User: How can a small helical binder cover the greasy side chains on a helical face of McbR, an HTH-type transcriptional regulator from Pseudomonadota, while accommodating the charged residues around them?

Target: MRDTPSAGSMTRADILAGEIADSIIDGTLPPGSRLDEHMLAERYGTSRTPVREAIRQLKTTGLIDVRPRRGAVVAEVTSRDLETLFVAMAEIEATCARLCALGMNPVERRRLQALHQSTRDLVEAGDQTAYAAANISLHLQIYAGAHNPVLSDFAAGLRRRLAPFRNAQFRAPGRLPLSFAEHDVIVEAILAGNAAAAHAAMLHHVSLVEDAFEQVARSSSAA

Starting binder: MSLRERIRAALLSLAAEIEVTNPPIGSILADAVNRVLDASDDDDETAEEIHDRIEEEFFRLLRQ

Predicted starting complex, target first:
């Protein structure tokens, strides 16, 4: 059985969830704002069905909070909270990268290298959407290379909660080639079996992801 | 080992590794794991549900 969805099969709910997340991040939907299906359907010019699904997706990211009297509301996430979450994410991902350097087999190493190198064309094309998708795949391969399903599942779950912030980084000017260069350091350390270098490179990379997001967020809120 | 015991062992090992480089983060992860898994719970929980609860608690404690 070989029924893999084509590369363009985003649902309307997936697209809408991204648009709502962008509105939350840029402040158009400020913290504390009530989110209901009718309001969002009207705002985004769509029916309530994809809105319900988009809200469900966004609840898993932490951008939406549920309050006893107000239902679903835009969560308040401070800069300090975000710094702490990214530091925690960085430690977890760096551990995965260290374990990759120690334990990836040759097939896994070739697959990781090939995926990374394939993103060069996306950088050259300026294709933010395709690069963001490949970026997710690259990090998931690093998590899997730890050869610990509990760890890789946990890392993937935390990444999903930070996904809106991590995805927003690519709107920062010049971010695609910088991201590629950062991944190059990580991948080269893994291929060389250099566990300490892989750990340090991933720690640094995740801190720069946060910096790029914050640059985007400051630019948006100035409007 | 049960699913819960496997998750606890793996994530406490991760917490211990993180404590070497970042003691506050490692300690908070260990606290989240133990708080969630020490609570009385549904034997029918999937691994994904348990991970979700630990992730929620971890982020909650990090924000304090």
């Amino acid at each position: 059985m070989r029924d893999t969805p084509s590369a363009g099969s985003m649902t309307r709910a997936d697209i809408l969830a991204g648009e709502i997340a962008d509105s939350i991040i840029d402040g158009t939907l400020p913290p504390g704002s009530r989110l209901d299906e009718h309001m969002l359907a009207e705002r985004y010019g769509t029916s309530r069905t994809p809105v319900r699904e988009a809200i469900r997706q966004l609840k898993t990211t932490g951008l939406i909070d549920v309050r006893p009297r107000r239902g679903a509301v835009v969560a308040e996430v401070t800069s300090r909270d975000l710094e702490t979450l990214f530091v925690a994410m960085a430690e977890i991902e760096a551990t995965c990268a260290r374990l990759c350097a120690l334990g990836m087999n040759p097939v896994e190493r070739r697959r990781l290298q090939a995926l990374h190198q394939s993103t060069r064309d996306l950088v050259e094309a300026g294709d933010q959407t395709a690069y963001a998708a490949a970026n997710i795949s690259l990090h998931l391969q690093i998590y899997a290379g730890a050869h610990n399903p509990v760890l890789s599942d946990f890392a993937a779950g935390l990444r999903r909660r930070l996904a809106p912030f991590r995805n927003a980084q690519f709107r920062a000017p010049g971010r695609l080639p910088l991201s590629f260069a950062e991944h190059d350091v990580i991948v080269e350390a893994i291929l060389a079996g250099n566990a300490a270098a892989a750990h340090a490179a991933m720690l640094h990379h995740v801190s720069l992801v946060e910096d790029a997001f914050e640059q985007v967020a400051r630019s948006s809120s100035a409007a | 080992m049960s699913l819960r015991e496997r998750i606890r062992a793996a994530l406490l090992s991760l917490a211990a590794e993180i404590e070497v480089t970042n003691p506050p983060i490692g300690s908070i992860l260990a606290d989240a794991v133990n708080r969630v898994l020490d609570a009385s719970d549904d034997d029918d929980e999937t691994a994904e549900e348990i991970h979700d609860r630990i992730e929620e608690e971890f982020f909650r404690l990090l924000r304090q």

Model: It starts with three helices, laying mostly nonpolar side chains over the target's A88, I92, V150, F154 and L158, with acidic ones beside target R98 and R161. All structures and outcomes here are computed predictions, untested by experiment.

User: What does A10P+R63Q do to the binder?

Model: It ranks about level with the start, which remains the baseline. In the first helix, P10 rests on target V150 as alanine does, though binder I7 loses that contact. Near the third helix's end, Q63 only grazes target D81, where arginine packs.

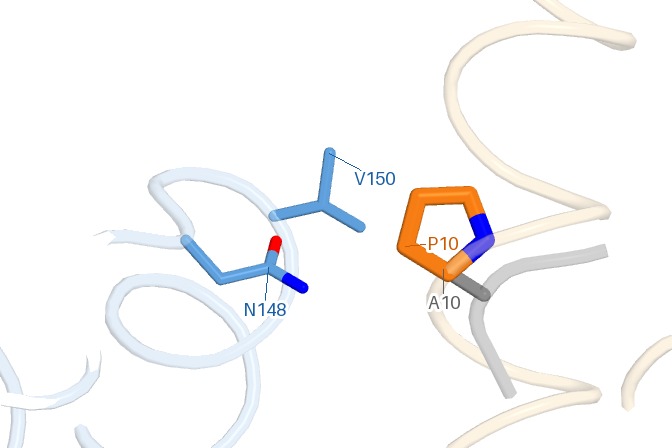
A10P beside N148 and V150, with the old side chain gray, the new one orange and target residues blue. Throughout, dashed lines are the polar contacts of just the one model drawn; the discussion ignores those that don't recur across predictions.

User: And E48Y+H51K, in the third helix?

Model: The modelled interface improves, and both mutations enter the baseline. Y48 brushes target R2, where glutamate has no steady partner. K51 gives up histidine's contacts with target V150 and F154 but keeps D153, whose negative charge may suit lysine. Neither mutation can be credited alone.

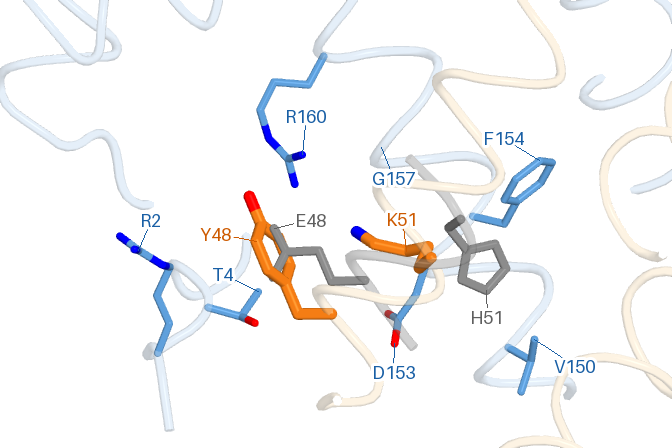
E48Y+H51K with target R2, V150, D153 and F154.

User: What about E55L+R63M?

Model: It scores below the baseline. Leucine keeps glutamate's packing along target F154, G157, L158 and R161, but cannot form its salt bridge to R161. Methionine likewise drops arginine's bridge to target D81. Losing two charge pairs plausibly explains the decline.

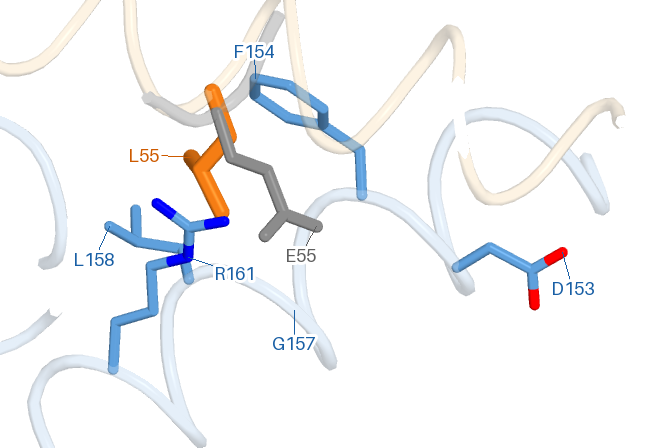
E55L with target F154, G157, L158 and R161.

User: How does I54W+L62F fare?

Model: It ranks far worse, and the binder cannot be placed reliably. In the baseline, I54 touches target F154, and L62 sits against target T84, L85 and A88. Larger rings may overcrowd either spot.

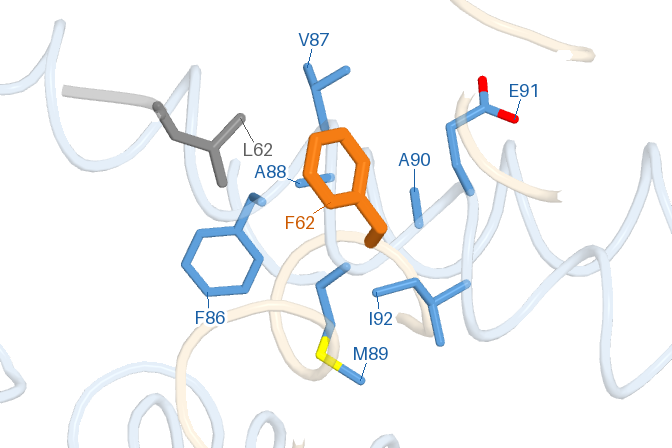
L62F overlaid on the baseline pose, near target V87, A88 and I92.

User: What happens with L14V+E55S?

Model: The modelled interface deteriorates. In the first helix, the shorter V14 keeps target L151 and picks up V150, but loses T95 and F154. S55 loses the bridge to target R161 and most of its packing. Binder E56 bridges to R161 instead, apparently without compensating.

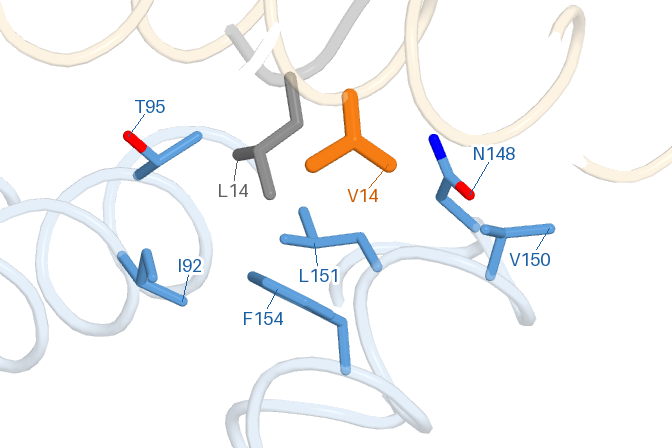
L14V among target T95, V150, L151 and F154.

User: And I18K+T46W?

Model: This design comes out far behind in the prediction, with no dependable binding pose. I18 ordinarily packs on target E91 and I92, so lysine may bring a charge into a greasy contact. Loop residue T46 has no steady target partner, leaving tryptophan's part unclear.

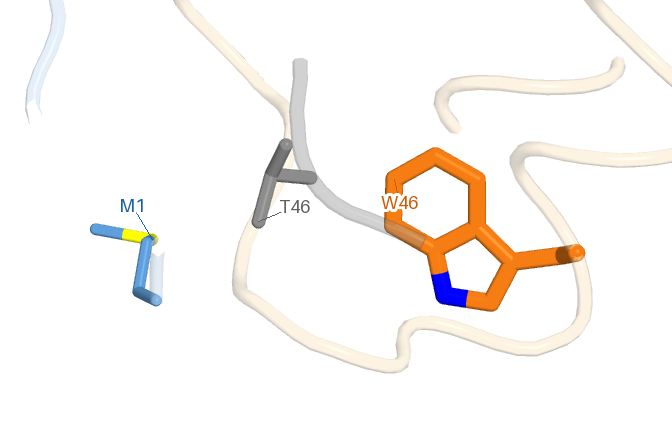
T46W overlaid on the baseline pose, with target M1.

User: What does E55K+R63K give?

Model: A far poorer predicted binder. K55 keeps some packing but replaces attraction to target R161 with likely repulsion, and binder D52 loses its bonds to that arginine too. K63 stays positive, yet fails to keep the bridge to target D81.

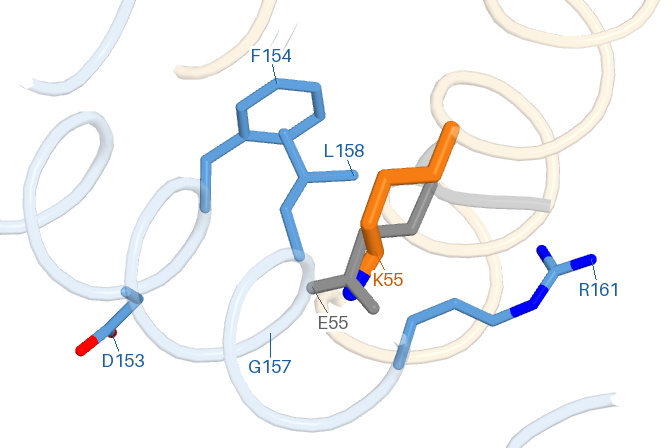
E55K with target F154, L158 and R161.

User: How about Y48F+F58R?

Model: It scores far below the baseline, and its placement is uncertain. Y48 only skims target R2, whereas F58, in the third helix, nestles among target A88, I92 and L158. Putting a charge in that nonpolar patch is the likelier cause.

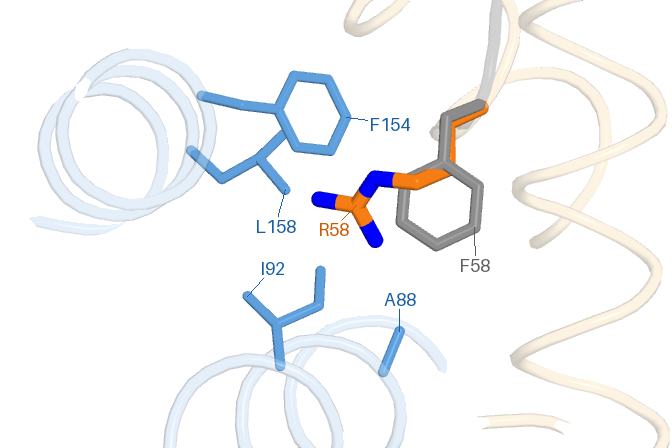
F58R overlaid on the baseline pose, among target A88, I92, F154 and L158.

User: And E56M+F59Y?

Model: That design ranks worse. M56, like glutamate, hardly reaches target R161. Y59 gains a hydrogen bond to the backbone of target L158 but loses phenylalanine's contact with L162, while binder F58 slips off target I92. The hydroxyl may disturb a snug nonpolar fit.

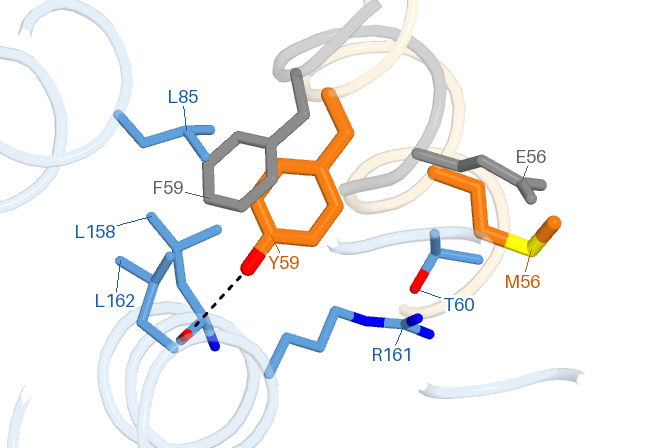
E56M+F59Y with target L85, L158, R161 and L162.

User: Where does I25V+E55D land?

Model: Far behind the baseline in the prediction. In the second helix, V25 keeps target A88 but loses V87. D55 retains only target L158, with no bridge to R161. Aspartate carries glutamate's charge but is one carbon shorter, so reach seems to matter.

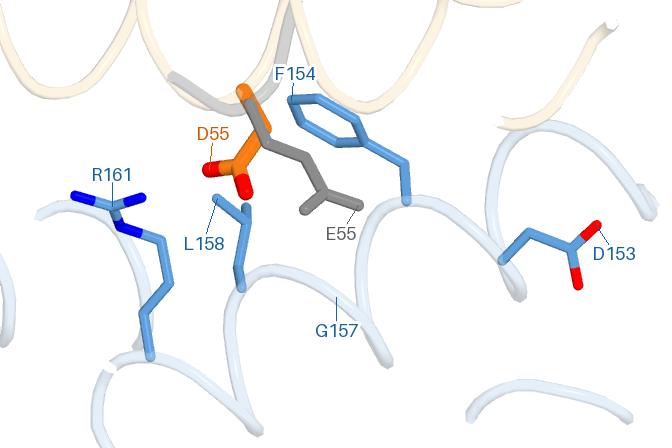
E55D with target F154, L158 and R161.

User: What about R6T+E55L?

Model: It is a poorer predicted binder. In the first helix, T6 gives up just a glancing contact with target V150. L55 again lacks the bridge to target R161, and binder F58 loses target I92 and L158. Nonpolar packing alone appears not to replace glutamate.

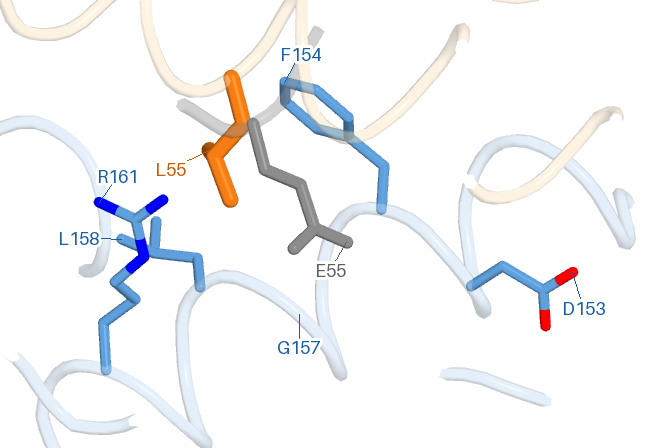
E55L beside target F154, G157, L158 and R161.

User: And E55K+F59L?

Model: This scores below the baseline. K55 loses target F154 and R161, and the smaller L59 no longer touches target L162. Binder D52 releases R161 while binder R63 lies near it, so the target arginine trades acidic partners for a like charge, probably at a cost.

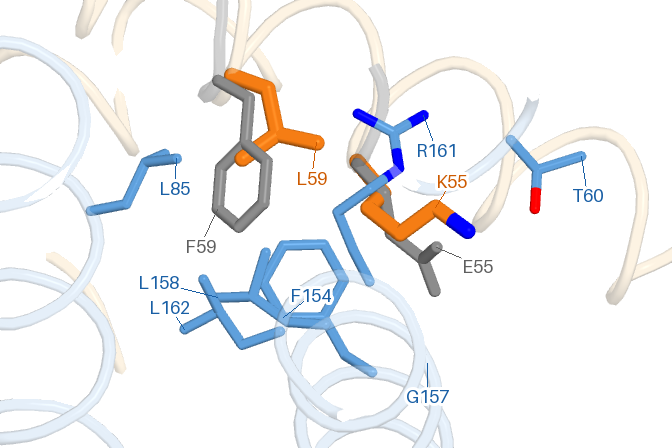
E55K+F59L with target F154, L158, R161 and L162.

User: What follows from D52E+E55D?

Model: The modelled interface deteriorates. E52 has no steady target contact, losing aspartate's salt bridge and backbone hydrogen bond to target R161. D55 only grazes glutamate's partners. Net charge is unchanged, which suggests that the placement of each carboxylate counts.

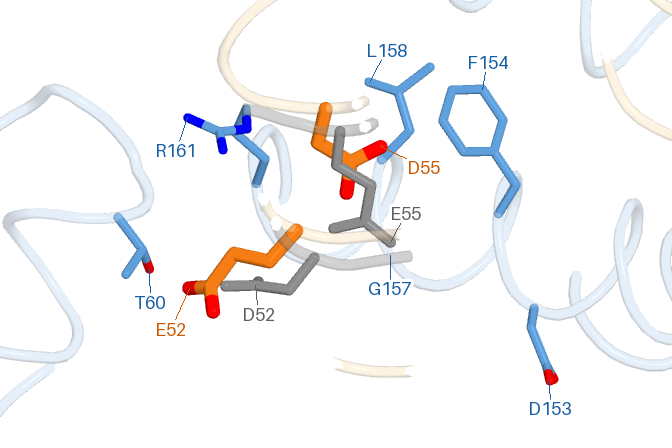
D52E+E55D near target F154, L158 and R161.

User: How does K51L+E56T do?

Model: It comes out ahead in the prediction, and both mutations are carried forward. L51 keeps target D153 and adds F154, a natural partner for leucine. T56 hydrogen bonds to target R161, which E56 scarcely contacts, and binder I7 regains target V150. Either mutation, or both, could be responsible.

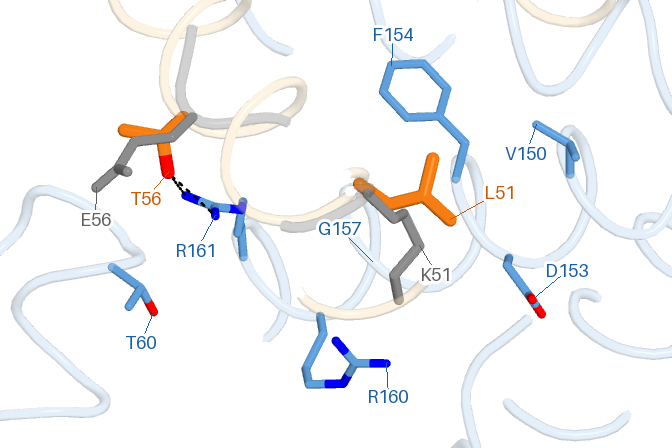
K51L+E56T with target D153, F154 and R161.

User: And I18V+F59H?

Model: It scores about even with the baseline, which stays. V18 keeps target E91 but loses I92, and H59 keeps target L85, L158 and R161 but loses L162. Binder E17 gains target T95, though the contacts don't clearly explain why the losses are tolerated.

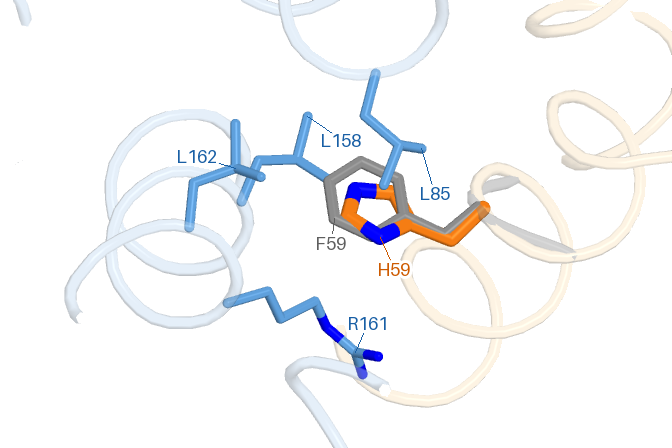
F59H with target L85, L158, R161 and L162.

User: Which design is best overall?

Model: The one carrying E48Y+H51L+E56T relative to the start. It ranks far better than that design, with a confidently predicted interface.

Final binder: MSLRERIRAALLSLAAEIEVTNPPIGSILADAVNRVLDASDDDDETAYEILDRIETEFFRLLRQ

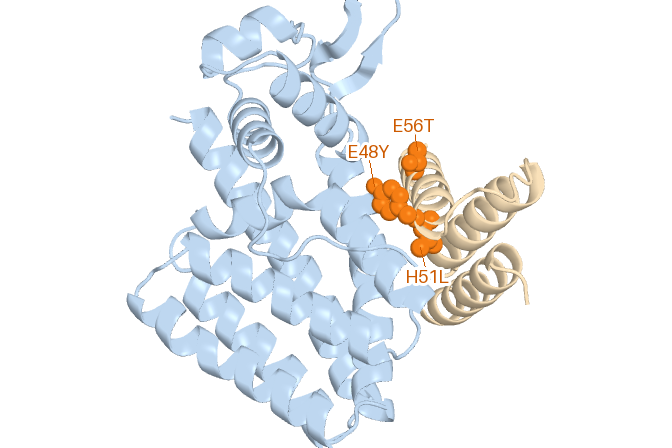
The final complex, with the target pale blue, the binder pale orange and changed side chains as orange spheres.

User: So what does this target want from a binder?

Model: The predictions favor a nonpolar core edged with well-placed charges, though paired mutations make individual roles inferences. Binder L11, L14, L51, I54 and F58 surround target F154, while I18, I25, F59 and L62 cover the stretch from target L85 to I92. Position 59 appears to accept histidine, and 18 valine.

At the edge, the favored arrangement is D52, E55 and T56 around target R161, with R63 pairing with target D81 and E17 with target R98. Glutamate at 55 has the strongest support, since every design replacing it ranks worse. The predictions argue against shortening, neutralizing or reversing that charge, putting positive residues at 18 or 58, and enlarging 54 and 62 together.